# Tuning a minibinder against a bacterial single-stranded DNA-binding protein

The target is the SSB domain of the single-stranded DNA-binding protein from Pasteurella multocida. The site spans several strands and adjoining loops, where arginines and lysines lie among aromatic, polar and acidic side chains.

Target sequence: VNKVIIVGNLGNDPEIRTMPNGEAVANISVATSESWIDKNTNERREVTEWHRIVFYRRQAEVAGEYLRKGSKVYVEGRLKTRKWQDQNGQDRYTTEIQGDVLQMLD

The starting design, a helical minibinder of 79 residues: SRMRRLARIALGQMYAMMRKQGASPAAFAQYNRVRKYVDSPSLTMKRVLDELNDLAKLMKDPDFDDFFYFVTYELEKAQ

Here is the predicted structure of the unmutated complex.
């Protein structure tokens, strides 16, 4: 099973572009945060994780039209790792979520 | 099969892109290899995507790359 569920907030406005076949693609970056009280210091700690998410076709158009920095979203999708070579010929890997469901929460 | 039909449609669109962008002879050779494989009786999703990935690497073009990952999404979703 390859399934991801994210609820969080956009860190930036969506990046929108059109593929050569005319279909829309949107990239968003969504933050999720956890916080707790550190047992040793009695201080509040927070960890933020960033998730790259891509949407295609209609959902990409919806993302570009309605989402902005700070928008809260619910996302379902699957992990996909892209392999690419940088300008020095080194292999690089980027993991993203290919989005299947996008729901605006605010 | 649905995979074969979708792969054929994707290849047609890729060919048009390759012609417009002036793809290398090596890229057209790989395209022809993939086209023949898609028509073969031993068609599998893993092999189609691997062969298309090799084509994308030969193209060295960001727009083609975007389309390749879109095709990957479409084929995997249709499974």
């Amino acid at each position: 099973v390859n399934k991801v569920i994210i609820v969080g907030n956009l860190g930036n406005d969506p990046e929108i572009r059109t593929m050569p076949n005319g279909e829309a693609v949107a990239n968003i970056s969504v933050a999720t945060s956890e916080s707790w009280i550190d047992k040793n210091t009695n201080e509040r700690r927070e960890v933020t994780e960033w998730h790259r998410i891509v949407f295609y076709r209609r959902q990409a158009e919806v993302a570009g039209e309605y989402l902005r920095k700070g928008s809260k979203v619910y996302v379902e999708g699957r992990l996909k790792t892209r392999k690419w070579q940088d300008q020095n010929g080194q292999d690089r890997y980027t993991t993203e979520i290919q989005g299947d469901v996008l729901q605006m929460l605010d | 099969s649905r995979m074969r039909r979708l792969a054929r449609i994707a290849l047609g669109q890729m060919y048009a892109m390759m012609r417009k962008q002036g793809a290398s002879p090596a890229a057209f050779a790989q395209y022809n290899r993939v086209r023949k494989y898609v028509d073969s009786p031993s068609l599998t999703m893993k092999r189609v995507l691997d062969e298309l990935n090799d084509l994308a690497k030969l193209m060295k073009d960001p727009d083609f790359d975007d389309f390749f990952y879109f095709v990957t999404y479409e084929l995997e979703k249709a499974q």

All structures and changes in binding here are computed, with no measurement to confirm them. Each variant mutates the working design, meaning the best binder so far.

## 1. E76D

Does the E76D variant bind the target more tightly than the starting design does? No, it is predicted to bind far less tightly. Glu76, on binder helix 4, forms a salt bridge with target Lys80. Aspartate keeps the charge but is one carbon shorter, so it may fall short of that lysine, although the variant yields no reliable bound structure to check. Glu76 stays.

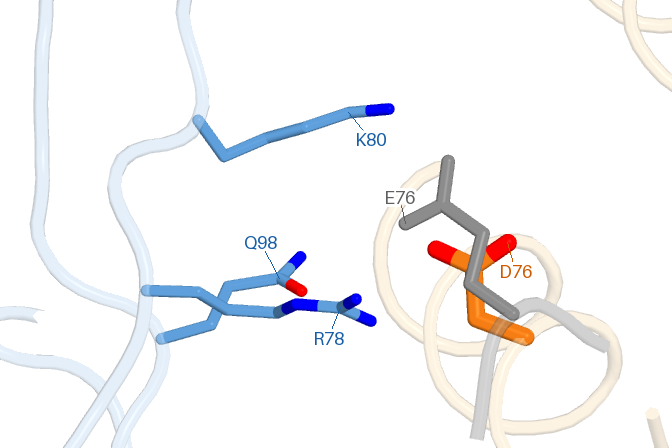
E76D near target Arg78, Lys80 and Gln98, with the old side chain gray, the new one orange and target residues blue. Throughout, dashed lines are the polar contacts of just the one model drawn; the description keeps to bonds found in a majority of the models.

## 2. D66W+F70V

Does binding survive D66W+F70V intact? No, predicted binding weakens sharply. On binder helix 4, Asp66 pairs with target Arg17 and touches Met19, while Phe70 rests against target Met19, Tyr56 and Arg57. The variant cannot be placed with confidence and is dropped. The lost charge, the added bulk of tryptophan or the smaller surface of valine could each be responsible.

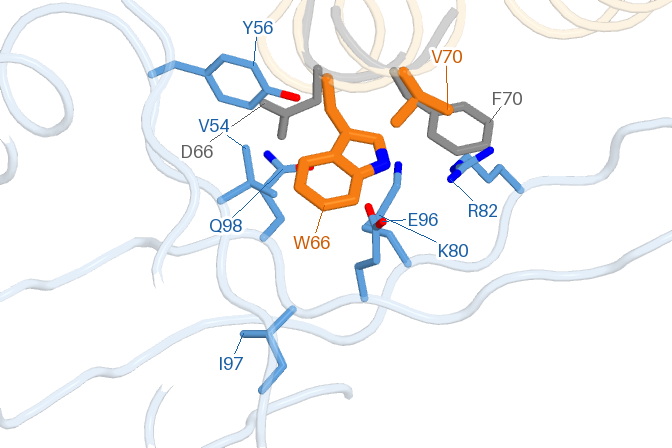
D66W+F70V, with the old binder laid onto the new pose, near target Tyr56, Lys80, Arg82 and Gln98.

## 3. Y69S

Weaker or stronger: the binder with Y69S? Weaker, by prediction. Tyr69 on binder helix 4 lies against target Lys80 and Arg82, whose long side chains suit an aromatic neighbor. Serine is probably too small to stand in, though how this variant sits is uncertain. Tyr69 is retained.

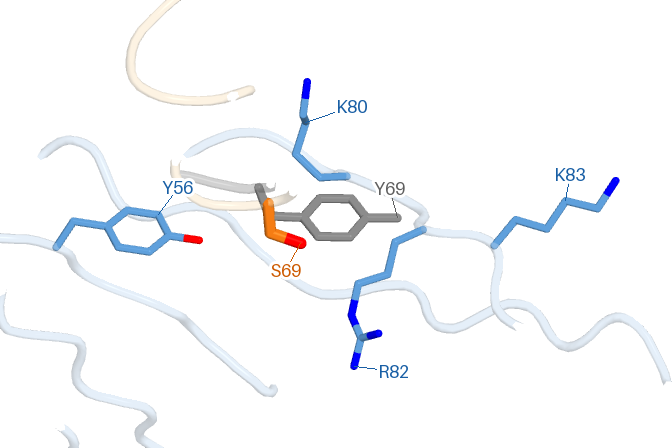
Y69S near target Tyr56, Lys80, Arg82 and Lys83.

## 4. K57N+F67L

Should you expect K57N+F67L to boost binding? No, expect little change. On binder helix 3, Lys57 sits near the like charge of target Lys83. Neutral Asn57 instead hydrogen-bonds to target Arg82 and the Lys83 backbone, and touches Trp84. On helix 4, Phe67 leans on target Asn21, whereas Leu67 only grazes Met19 and Asn21.

Binder Asn53 and Phe68 also gain contact with target Arg82, while binder Tyr69 leaves target Lys80. Gains and losses may cancel, and the working design stands.

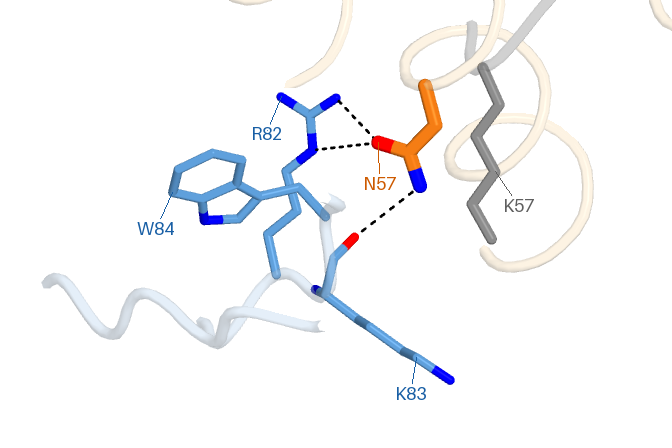
K57N beside target Arg82, Lys83 and Trp84.

## 5. M17Y

Does the M17Y variant bind more tightly than the working design? Yes, it is predicted to. Methionine and tyrosine at this helix 1 position both meet target Pro20, but a flat aromatic ring may fit the proline better. Binder Gln13 also comes to rest against target Asn21. M17Y is carried forward.

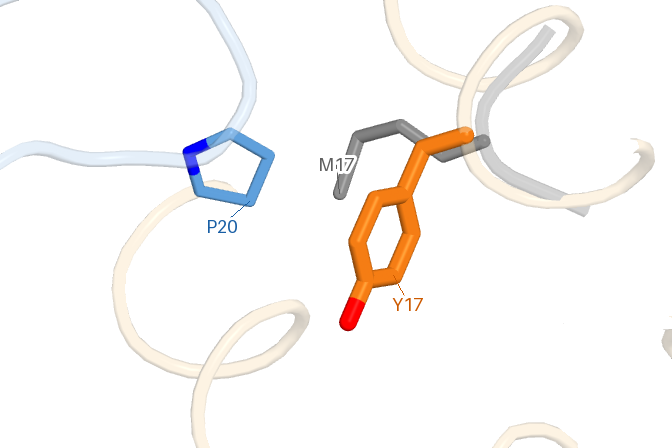
M17Y beside target Pro20.

## 6. L49D

Does binding survive L49D intact? Yes, modelled binding is about the same. Leu49 on binder helix 3 has no lasting target contact, whereas Asp49 forms a salt bridge with target Lys80. That lysine already has a partner in binder Glu76, so another may add little. Meanwhile binder Phe67 reaches target Met19, and binder Gln13 slips off target Asn21. The variant is set aside.

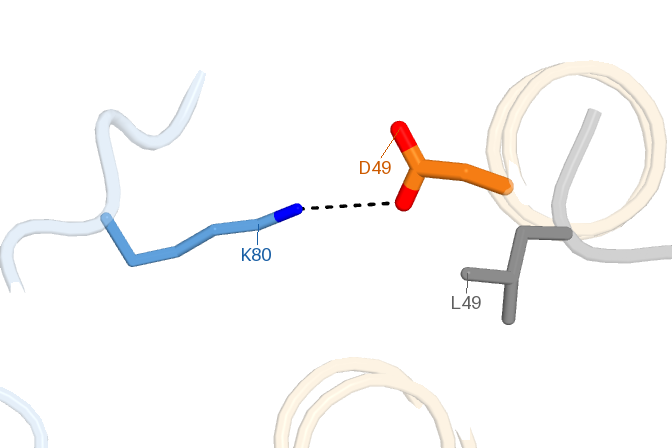
L49D beside target Lys80.

## 7. K57N+F67L

Weaker or stronger: the binder with K57N+F67L, now that it carries Tyr17? Stronger, by prediction, and both mutations are kept. Asn57 removes the positive charge near target Lys83 and just brushes Trp84 and Gln85. Leu67 lies against target Pro20 and Asn21, as Phe67 does in this background.

Binder Gln13 gains a hydrogen bond to target Asn21, and binder Phe70 reaches target Glu23, although some helix 4 contacts with target Lys80, Arg82 and Gly99 go. Only Tyr17 distinguishes this from variant 4, so it may seat the binder in a way that lets the pair help.

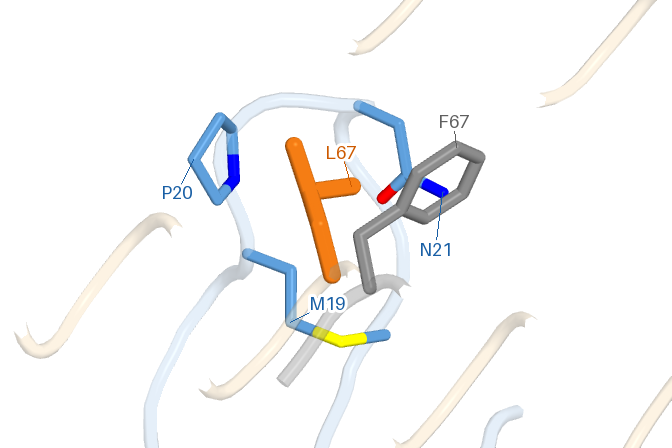
F67L beside target Met19, Pro20 and Asn21.

## 8. L67D

Should you expect L67D to boost binding? No, expect a steep decline. Binder Leu67 covers target Pro20 and Asn21, and with aspartate no trustworthy pose emerges. Pressing a charge against the nonpolar proline ring is probably costly, because it must shed water with little in return. Leu67 stays.

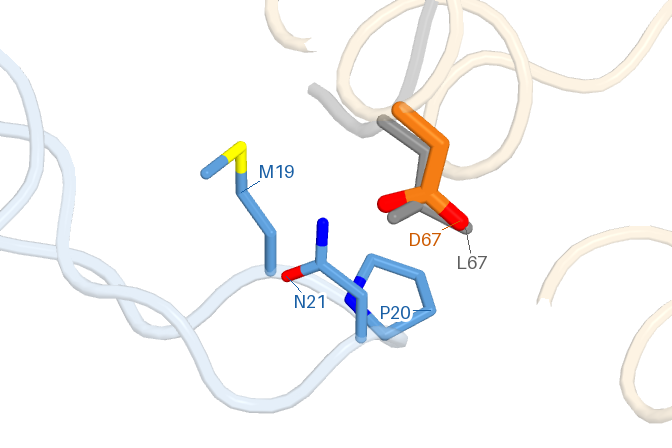
L67D near target Met19, Pro20 and Asn21.

## 9. L49D+E76D

Does the L49D+E76D variant bind more tightly than the working design? Yes, computed binding is tighter, and both mutations are adopted. Binder Asp49 makes a salt bridge to target Lys80 that leucine cannot, while binder position 76 gives up that lysine and lightly touches target Arg78. Binder Asn53 and Asn57 gain hydrogen bonds to target Arg82, with Asn57 also reaching the target's Lys83 backbone.

Neither mutation helps alone in the earlier backgrounds. Plausibly, Asp49 takes over Lys80 and so makes the shorter acid at 76 tolerable.

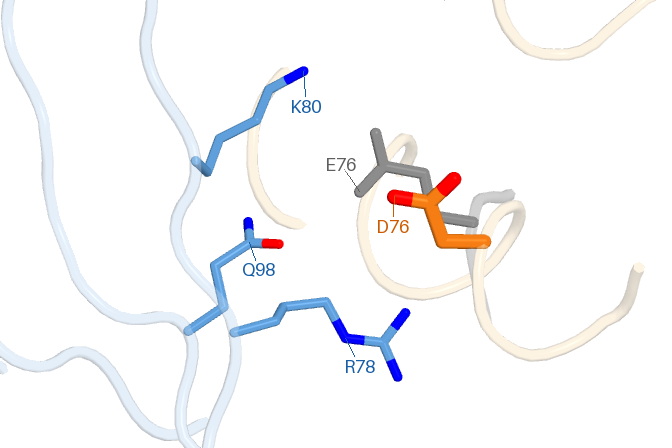
E76D near target Arg78, Lys80 and Gln98.

## 10. F68Y

Does binding survive F68Y intact? Yes, and it is predicted to improve. On binder helix 4, tyrosine preserves phenylalanine's ring contact with target Lys80 and Arg82 and adds a hydrogen bond to Lys80, a likely source of the gain. Binder Asn53 also settles against target Arg82. Tyr68 joins the working design.

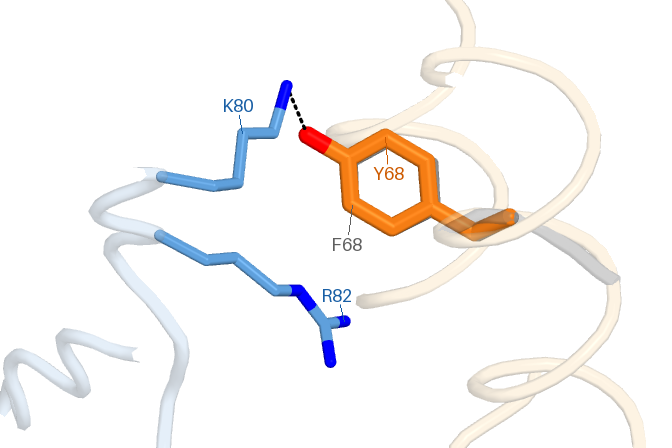
F68Y beside target Lys80 and Arg82.

## 11. Y73F

Weaker or stronger: the binder with Y73F? Weaker, as modelled. The ring on binder helix 4 still meets target Tyr56 and Gln98, but the hydrogen bonds to target Asp100 and the Gly99 backbone disappear. Binder Glu74 also loses its salt bridge with target Arg57. The hydroxyl seems to help anchor the helix, and Tyr73 remains.

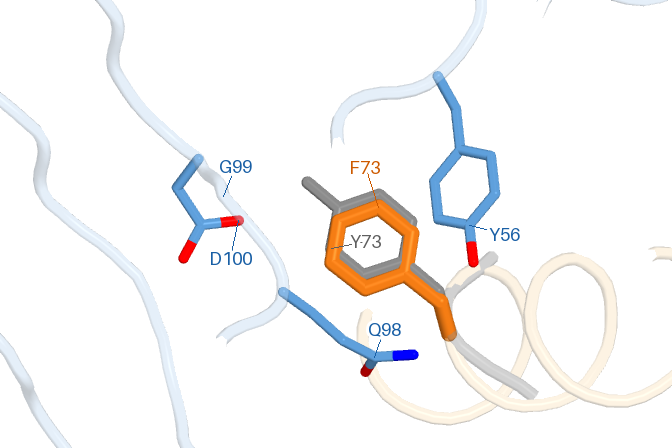
Y73F among target Tyr56, Gln98, Gly99 and Asp100.

## 12. Q13T+D76Y

Should you expect Q13T+D76Y to boost binding? No, expect much the same. On binder helix 1, Thr13 touches target Asn21 without glutamine's hydrogen bond. Binder Asp76, by now salt-bridged to target Arg78, gives way to a ring lying along that arginine, and binder Tyr73 loses its bond to target Gly99. The ring contact may offset these polar losses. Neither mutation is kept.

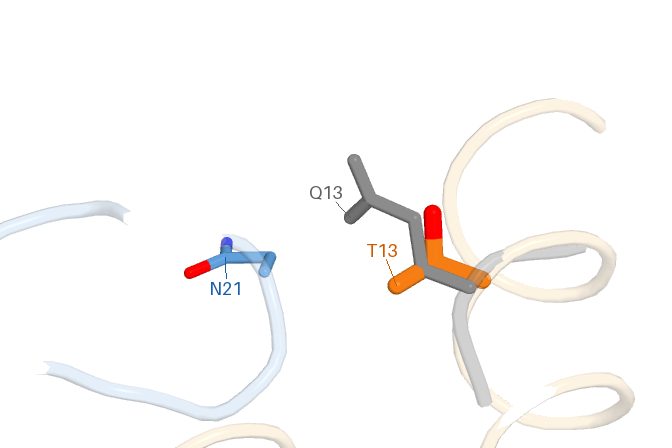
Q13T beside target Asn21.

## 13. Q13N

Does the Q13N variant bind more tightly than the working design? No, it is predicted to bind about as tightly. The shorter amide keeps contact with target Asn21 but drops the hydrogen bond, and binder Phe70 parts from target Arg57. Together with variant 12, this suggests the bond is worth little. Gln13 stays.

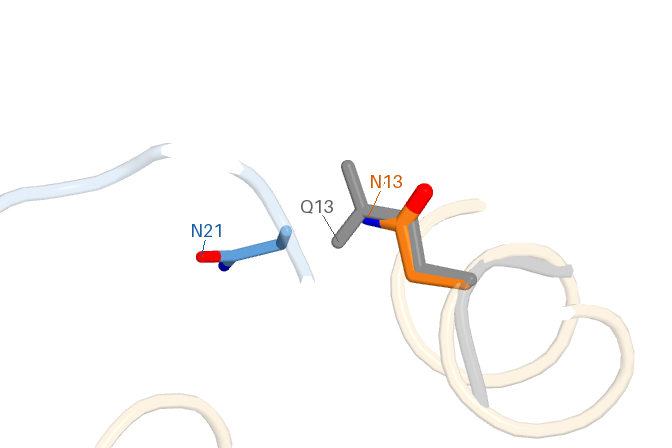
Q13N beside target Asn21.

## 14. D63A

Does binding survive D63A intact? Yes, with a slight predicted improvement. Aspartate and alanine at this helix 4 position both touch target Pro20, so the contacts alone do not explain the gain. An uncharged methyl group may simply suit proline better. Ala63 is kept.

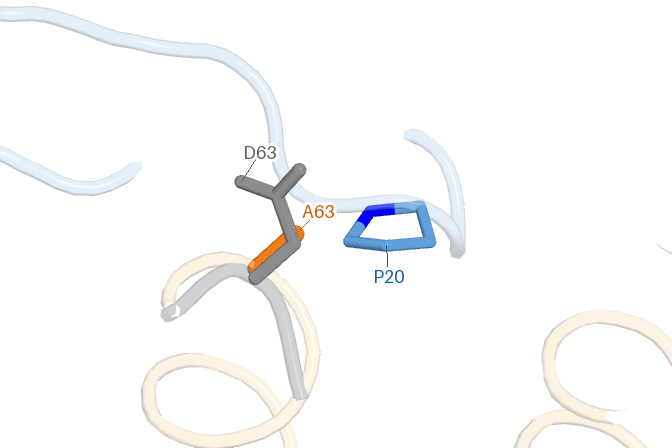
D63A beside target Pro20.

## What the target wants from a binder

The best design is variant 14, which carries M17Y+L49D+K57N+D63A+F67L+F68Y+E76D and is predicted to bind far better than the start.

Its sequence: SRMRRLARIALGQMYAYMRKQGASPAAFAQYNRVRKYVDSPSLTMKRVDDELNDLANLMKDPAFDDLYYFVTYELDKAQ

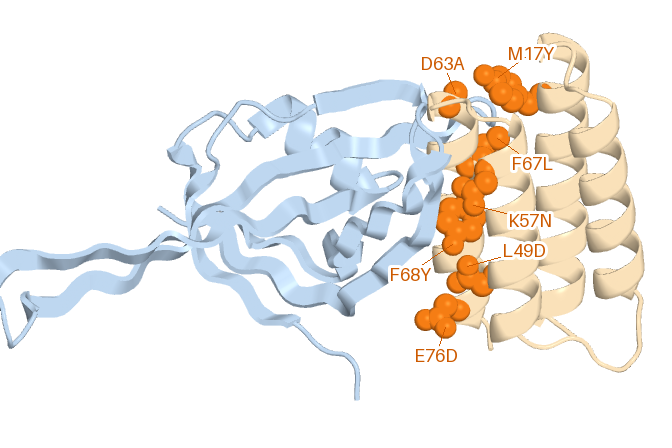
The whole final complex, with the target pale blue, the binder pale orange and side chains that differ from the start as orange spheres.

The predictions favor an aromatic face on binder helix 4. Tyr68 and Tyr69 lie against target Lys80 and Arg82, while the binder's Phe70 and Tyr73 meet target Tyr56, and hydroxyls help at 68 and 73. Around target Pro20 they favor uncharged binder side chains: tyrosine at 17, leucine at 67 (tested together with asparagine at 57) and, slightly, alanine at 63.

The favored design also answers the target's positive charges with acids. Binder Asp49, Asp65, Asp66, Glu74 and Asp76 pair with target Lys80, Arg82, Arg17, Arg57 and Arg78, respectively, while the binder's Asn53 and Asn57 hydrogen-bond to target Arg82. Binder position 13 appears tolerant of smaller polar residues.

The predictions argue against aspartate at binder position 67, serine at 69, losing the hydroxyl at 73, combining D66W with F70V, and shortening Glu76 when no other acid serves target Lys80.